Client: The target is an ArsR family transcriptional regulator from Myxococcales: MAARNTQAALTARQFQAVAKALSDPRRMALLESIGSQREYSCQKLCSEAGVTKGTVSHHVRELMRAGLIEERKEGQYAFYEVRREVLAAYAAELMRRVARVG

The starting minibinder is: DKEKKELFKHFFYIFARLARILMRGLDPKEAEAYRAIMSNVLSEFKKKFRKEFASNKKLSELFEEFKEAFENDRSGEELDKIEEKLDKELDQ

Folding the sequences together gives this model.
Amino acid sequence: MAARNTQAALTARQFQAVAKALSDPRRMALLESIGSQREYSCQKLCSEAGVTKGTVSHHVRELMRAGLIEERKEGQYAFYEVRREVLAAYAAELMRRVARVG
Amino acid sequence: DKEKKELFKHFFYIFARLARILMRGLDPKEAEAYRAIMSNVLSEFKKKFRKEFASNKKLSELFEEFKEAFENDRSGEELDKIEEKLDKELDQ
Repeated sequence: MAARNTQAALTARQFQAVAKALSDPRRMALLESIGSQREYSCQKLCSEAGVTKGTVSHHVRELMRAGLIEERKEGQYAFYEVRREVLAAYAAELMRRVARVG
Repeated sequence: DKEKKELFKHFFYIFARLARILMRGLDPKEAEAYRAIMSNVLSEFKKKFRKEFASNKKLSELFEEFKEAFENDRSGEELDKIEEKLDKELDQ
């Protein structure tokens, strides 16, 4: 058992939540932006997205609900970090499901 | 075999996007750990679909090109180009 990553293999429920969160191309693109750095400020994300602040907030909430990003607050500033171990586990589980097809 | 074609297309689409996220924003040692995980995913895909790749030399060559591009940290645009070629081959 590898101890370097505490994220276990995704349950079926976790896999479906991630899959649903990634099904929206706009949300996928936002996740890519957040993942371009270790931490990504909420302010920068909102200024760069080219959509309303409300739209960004919705997508961020969906990504957090799926466990794909974490929020860290420092005073009134928010920063996001992609939970890369979750994405890696998702890729591994996707392959396992593809391998089971017929 | 239409269902299998769509599965292949979806796999490469998602893989390319996840690879970009996993390889960015980290120092090289951290990124290399994730690259190893994703390389293993590609290896398992090839193993599972060995017969399909053996029966279609062009598909096999494109898969190896995709894998090499990923493992050598080439641009996301380069991966997208190879993905498009894979899609075209699968549509034949």

Consultant: Every structure and outcome here is computed rather than measured, with effects judged at the predicted interface.

Client: Does p.Leu26Trp/p.Phe45Trp/p.Phe49Leu impair binding? Binder Leu26 touches target Arg84; the phenylalanines share target Val98.

Consultant: Yes, predicted binding is impaired. Trp26 spreads across target residues 36–38, but the binder's backbone hydrogen bonds to Arg38 and Arg84 and its salt bridge to Arg38 disappear, suggesting a crowded loop. The starting design remains the incumbent.

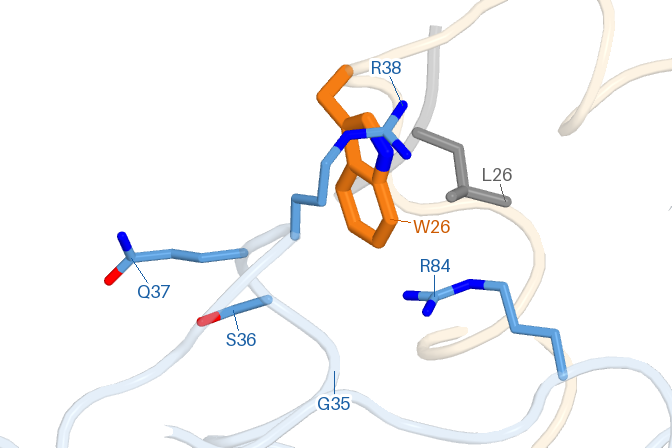
Position 26 in p.Leu26Trp, old side chain gray and new orange, with target Ser36, Gln37, Arg38 and Arg84 in blue. These views use one predicted model apiece and draw its polar contacts as dashes; the text counts only contacts that most of the models share.

Client: p.Leu7Met/p.Ile21Lys/p.Leu26Lys: good idea or bad? Leu7 meets target Val98 and Val101, Leu26 meets Arg84, and Ile21 nestles among Leu31, Glu32, Val82 and Leu87.

Consultant: Bad; predicted binding plummets, leaving no reliable docked structure. Lys21 probably forces charge into a largely hydrophobic pocket.

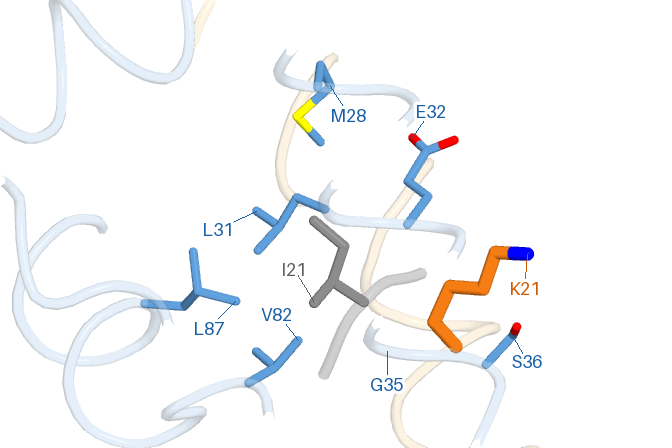
Mutation p.Ile21Lys with target Leu31, Val82 and Leu87.

Client: Would p.Leu18Lys/p.Met38Lys/p.Phe49Met be an upgrade? Leu18 covers target Leu87, Tyr90 and Ala91; Met38 touches Ala91, and Phe49 Val98.

Consultant: No, a severe predicted downgrade, with the binder's placement uncertain. Burying two lysines against nonpolar surface is probably costly.

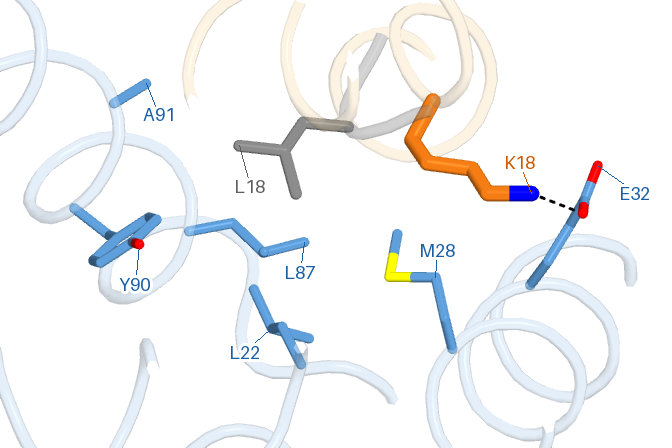
Mutation p.Leu18Lys with target Leu87, Tyr90 and Ala91.

Client: Does p.Arg17Lys/p.Leu22Arg/p.Gly25Leu hurt? Arg17 touches target Met28, Leu22 touches Arg84 and Ala88, and Gly25 bonds to Arg38's backbone.

Consultant: Yes, badly in the prediction, which finds no convincing complex. Arg22 may repel target Arg84, and Leu25 may crowd the turn.

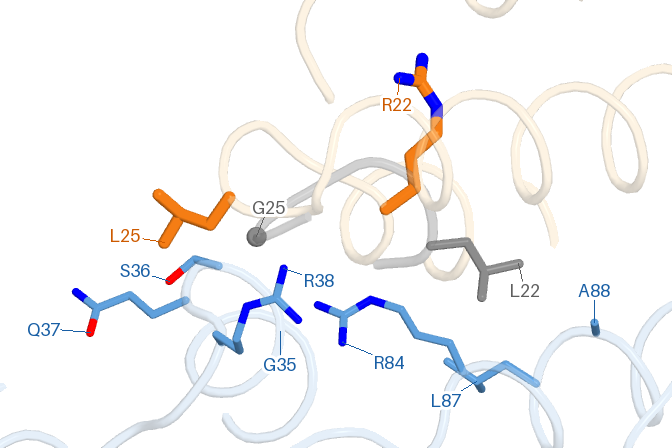
Mutations p.Gly25Leu/p.Leu22Arg with target Arg38, Arg84 and Ala88.

Client: Is p.Arg17Asn/p.Gly25Ala/p.Leu26His/p.Phe49Val a good idea? Those residues contact target Met28, Arg38, Arg84 and Val98, respectively.

Consultant: Neither good nor bad; predicted binding holds steady. Val49 loses contact, but Ala25 reaches target Arg84 and His26 bonds to the backbone of Gln37 and Arg38, perhaps compensating. Ties leave the incumbent unchanged.

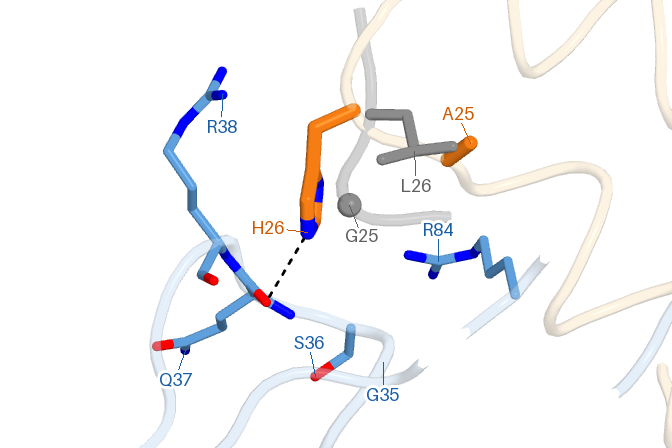
Mutations p.Leu26His/p.Gly25Ala with target Gln37, Arg38 and Arg84.

Client: Suppose we swap in p.Leu18Val/p.Arg24Tyr/p.Phe49Trp. An upgrade? Leu18 spans target Leu87, Tyr90 and Ala91; Arg24 meets Ser36 and Arg84; Phe49 meets Val98.

Consultant: No, a predicted downgrade. Tyr24 keeps its partners and Trp49 adds target Val101, but Val18 retains only Leu87, probably underfilling its site.

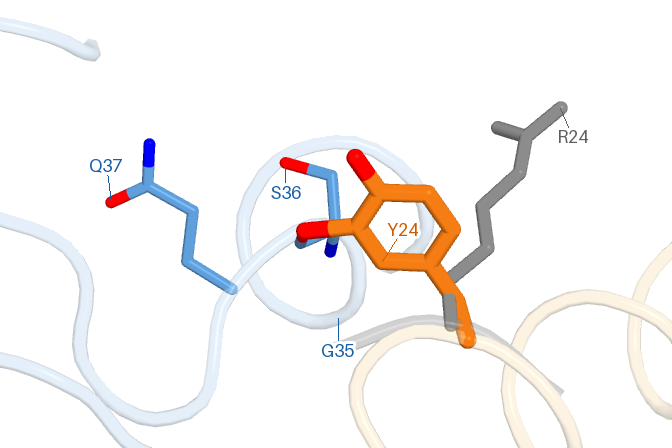
Mutation p.Arg24Tyr with target Gly35, Ser36 and Gln37.

Client: Does p.Ile14Tyr/p.Tyr34Lys/p.Val41Gly/p.Phe49Ala impair binding? Ile14 touches target Leu94, Tyr34 spans Arg84, Glu85 and Ala88, Val41 touches Met95, and Phe49 Val98.

Consultant: Yes, predicted binding falls sharply. Tyr14 finds target Leu22 and Met28, but the other three largely let go, probably stripping the binder's second helix of its grip.

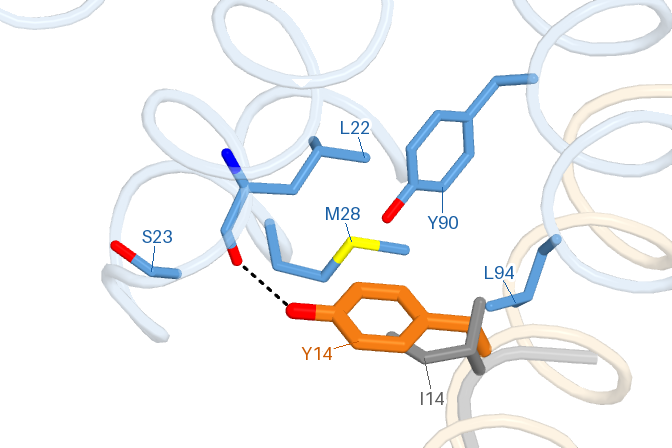
Mutation p.Ile14Tyr with target Leu22, Met28 and Leu94.

Client: p.Arg20Gly/p.Gly25Asn/p.Lys48Trp: good or bad? Arg20 forms a salt bridge with target Glu32; Gly25 and Lys48 bond to the backbone of Arg38 and Ala99, respectively.

Consultant: Bad; predicted affinity drops. Asn25 shifts to target Ser36, Trp48 gains contacts, and binder Arg17 takes over the salt bridge. Lost packing at binder Leu7, Leu18 and Phe45 may outweigh that.

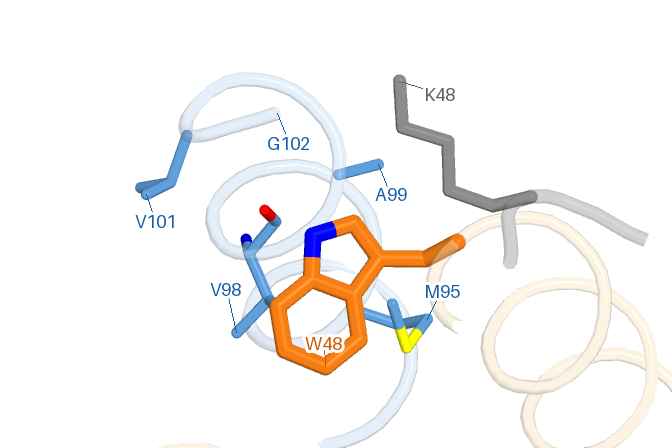
Mutation p.Lys48Trp with target Met95, Val98, Ala99 and Gly102.

Client: Would p.Leu7Met/p.Val41Trp/p.Glu44Gln be an upgrade? Leu7 touches target Val98 and Val101; Val41 touches Met95, which Glu44 only grazes.

Consultant: No, the prediction is a wash. Met7 adds target Arg97 and Trp41 moves onto Ala91 and Ala92, perhaps offsetting hydrogen bonds lost by binder Gly25 and Tyr34.

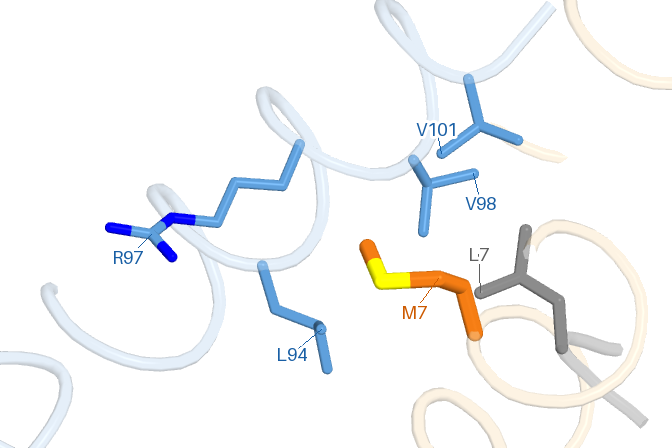
Mutation p.Leu7Met with target Arg97, Val98 and Val101.

Client: Does p.Leu7Tyr/p.Phe11Glu/p.Leu18Ile/p.Leu22Met weaken binding? Phe11 skims target Met95; the leucines' partners include Val98, Tyr90 and Ala88, respectively.

Consultant: No, predicted binding stays intact. Tyr7 bonds to the target backbone, Glu11 touches Leu94, Ile18 keeps its partners and Met22 adds Leu87. Similarly sized hydrophobic residues apparently suit 18 and 22.

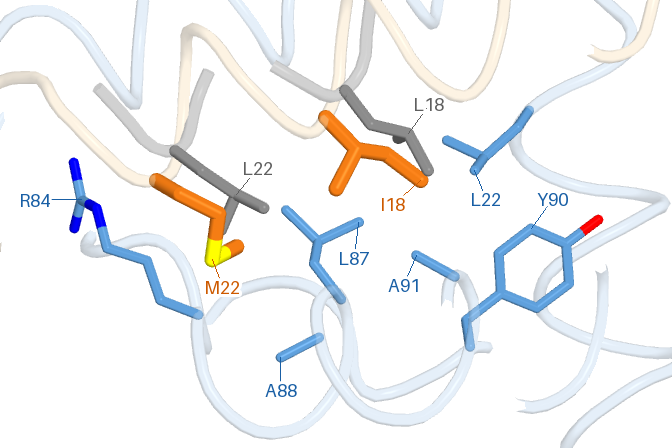
Mutations p.Leu18Ile/p.Leu22Met with target Leu87, Ala88 and Tyr90.

Client: p.Phe11Tyr/p.Arg17Lys/p.Ala54Asp: good or bad? Phe11 skims target Met95, Arg17 touches Met28, and Ala54 has no stable contact.

Consultant: Good; predicted affinity rises, making this the incumbent. Tyr11 rests on target Leu94 and Val98, Lys17 pairs with Glu32, and binder Phe15 engages as Leu7 and Ile14 withdraw. Repacking and charge pairing plausibly help, though no mutation is isolated.

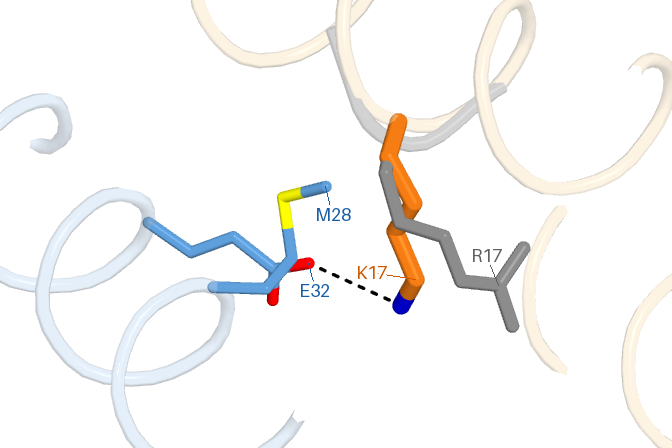
Mutation p.Arg17Lys with target Met28 and Glu32.

Client: Is p.Phe15Tyr/p.Arg24His/p.Tyr34Glu/p.Phe49Ile an upgrade? Phe15 now covers target Ala91, Leu94 and Met95; the others' partners include Ser36, Ala88 and Val98, respectively.

Consultant: No, a steep predicted downgrade, without a trustworthy binding arrangement. Burying Tyr15's hydroxyl or losing the ring at 34 could be responsible.

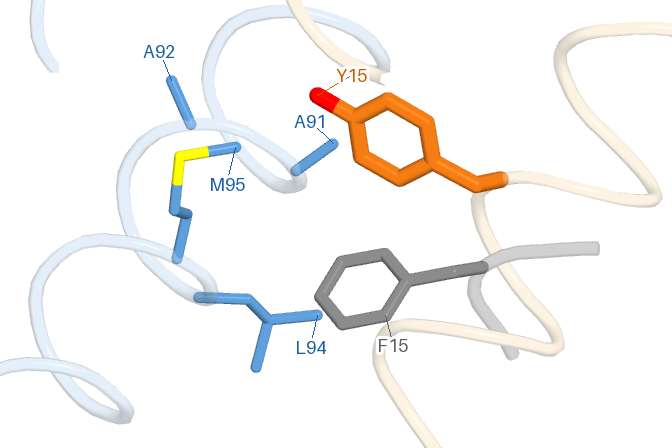
Mutation p.Phe15Tyr with target Ala91, Leu94 and Met95.

Client: Does p.Arg24Ser/p.Glu44Met/p.Lys48Val impair binding? Arg24 meets target Ser36 and Arg84, Glu44 now touches Met95, and Lys48 bonds to the backbone of Ala99 and Val101.

Consultant: No, predicted binding is preserved. Ser24 keeps the Arg84 bond, which uses the binder's backbone. Met44 and Val48 both touch target Met95, perhaps replacing the lost hydrogen bonds with packing.

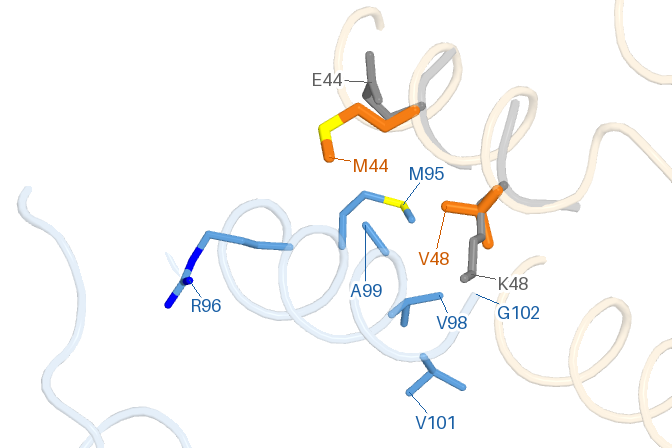
Mutations p.Lys48Val/p.Glu44Met with target Met95, Ala99 and Val101.

Client: p.Phe15Met/p.Leu22Val/p.Met38Pro/p.Phe45His: good or bad? Both phenylalanines touch target Met95, Leu22 meets Arg84, Leu87 and Ala88, and Met38 meets Ala91.

Consultant: Bad; predicted binding collapses, with no dependable complex. Proline probably disrupts the binder's second helix while the others erode hydrophobic packing.

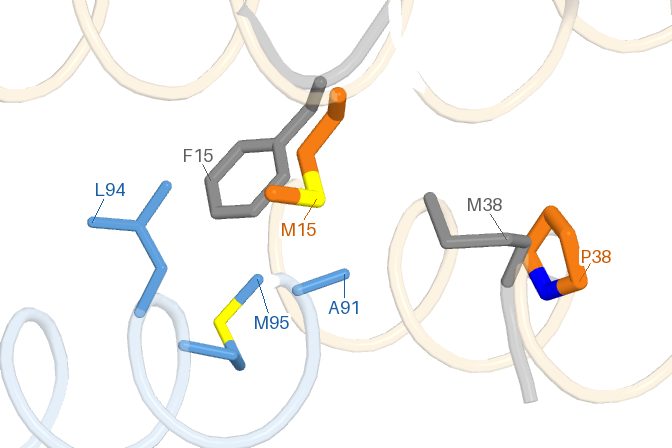
Mutations p.Phe15Met/p.Met38Pro with target Ala91, Leu94 and Met95.

Client: Would p.Leu26Met/p.Ile37Gln/p.Glu83Gln be an upgrade? Leu26 touches target Arg84, Ile37 brushes Gln7 and Ala88, and Glu83 lies near the like-charged Glu32.

Consultant: No, a large predicted downgrade. The like-charge pairing goes, but binder Phe15 loses target Leu94 and Met95. The mutated residues' own contacts hardly explain the drop.

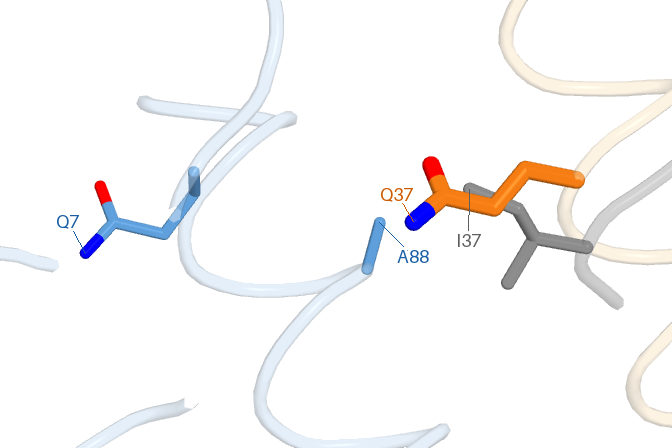
Mutation p.Ile37Gln with target Gln7 and Ala88.

Client: Does p.Val41Ile/p.Lys48Val/p.Glu84Lys hurt? Val41 touches target Met95, Lys48 bonds to Ala99 and Val101, and binder Glu84 has no lasting contact.

Consultant: No, predicted binding is about level. Ile41 adds target Ala91 and Ala92, while Val48 loses the hydrogen bonds and binder Met38 leaves Ala91, plausibly an even trade.

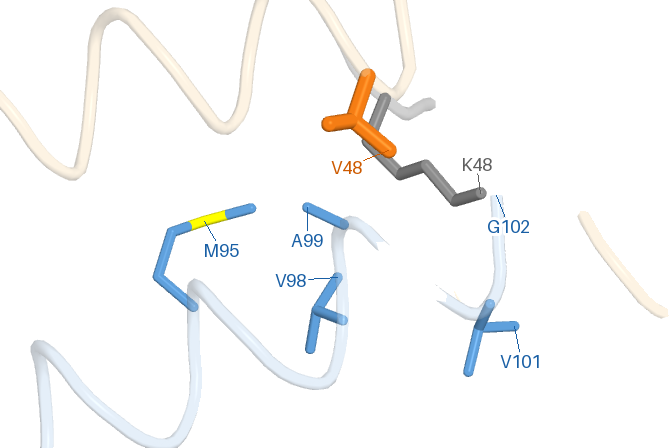
Mutation p.Lys48Val with target Met95, Ala99 and Val101.

Client: p.Arg24Glu/p.Val41Ile/p.Asn56Asp/p.Gly76Asp: good or bad? Arg24 meets target Ser36 and Arg84, Val41 meets Met95, and the others make no regular contact.

Consultant: Good; predicted affinity rises, and this becomes the incumbent. Glu24 keeps its partners and Ile41 adds target Ala91 and Ala92. Extra negative charge might suit the target's arginines, but no new salt bridge supports that, and Ile41 also featured in a tie.

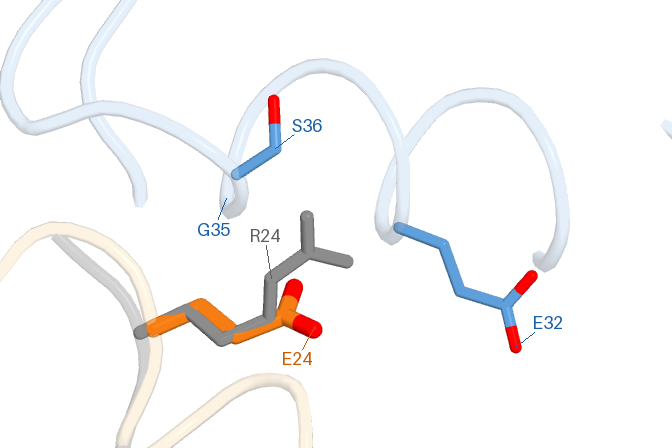
Mutation p.Arg24Glu with target Glu32, Gly35 and Ser36.

Client: Is p.Met23Thr/p.Glu24Ser/p.Glu44Gln an upgrade? Met23 has no settled partner, Glu24 meets target Ser36 and Arg84, and Glu44 meets Met95.

Consultant: Yes, a predicted upgrade and the new incumbent. Ser24 keeps Arg84, Gln44 keeps Met95, and binder Lys48 gains a bond to Ala99's backbone. Other contacts vanish, so the cause is unclear.

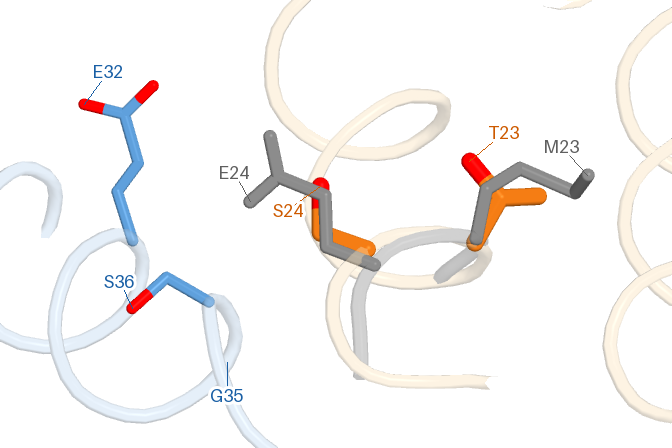
Mutations p.Glu24Ser/p.Met23Thr with target Glu32, Gly35 and Ser36.

Client: Does p.Lys17Arg/p.Ser24Glu/p.Ile41Val impair binding? Lys17 meets target Met28 and Glu32, Ser24 bonds to Arg84, and Ile41 touches Ala91 and Met95.

Consultant: No, predicted binding holds. Glu24 loses the Arg84 bond, but Arg17 keeps the salt bridge and Val41 keeps Met95, which apparently suffices. The incumbent stays.

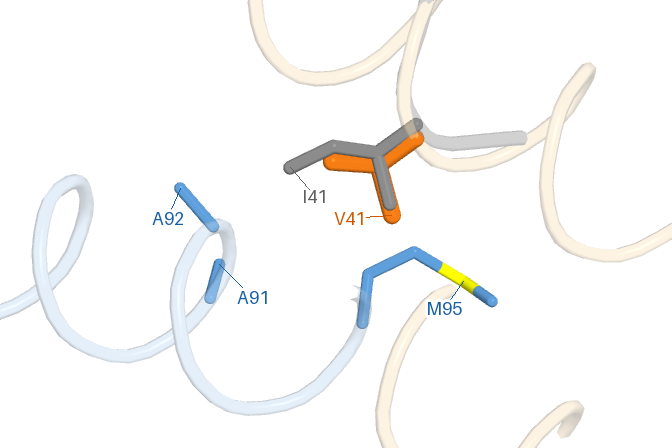
Mutation p.Ile41Val with target Ala91, Ala92 and Met95.

Client: Which design is best overall?

Consultant: The incumbent, predicted to bind far better than the start. It carries p.Phe11Tyr/p.Arg17Lys/p.Met23Thr/p.Arg24Ser/p.Val41Ile/p.Glu44Gln/p.Ala54Asp/p.Asn56Asp/p.Gly76Asp, and its sequence is: DKEKKELFKHYFYIFAKLARILTSGLDPKEAEAYRAIMSNILSQFKKKFRKEFDSDKKLSELFEEFKEAFENDRSDEELDKIEEKLDKELDQ

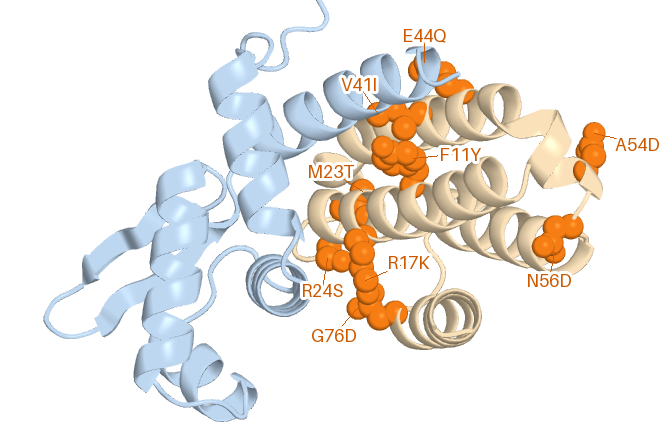
The final complex, target pale blue and binder pale orange, with side chains that differ from the start as orange spheres.

Client: What does this target want from a binder?

Consultant: The predictions favor hydrophobic coverage of the target helix from Arg84 to Val98: aromatics at binder 11, 15 and 34, and medium-sized nonpolar side chains at 18, 22, 38 and 41. Binder Ile21 fills the pocket beside target Leu31 and Val82. Around that, they favor a positive residue at binder 17 for target Glu32, and a small residue at 25 plus Glu30 for target Arg38. Binder positions 24, 44 and 48 accept varied chemistry.

They disfavor charge at binder 18, 21, 22, 34 or 38, shrinking the central side chains, very bulky residues at 25 or 26, and proline within a helix. Since mutations always come in groups, each of these preferences is an inference.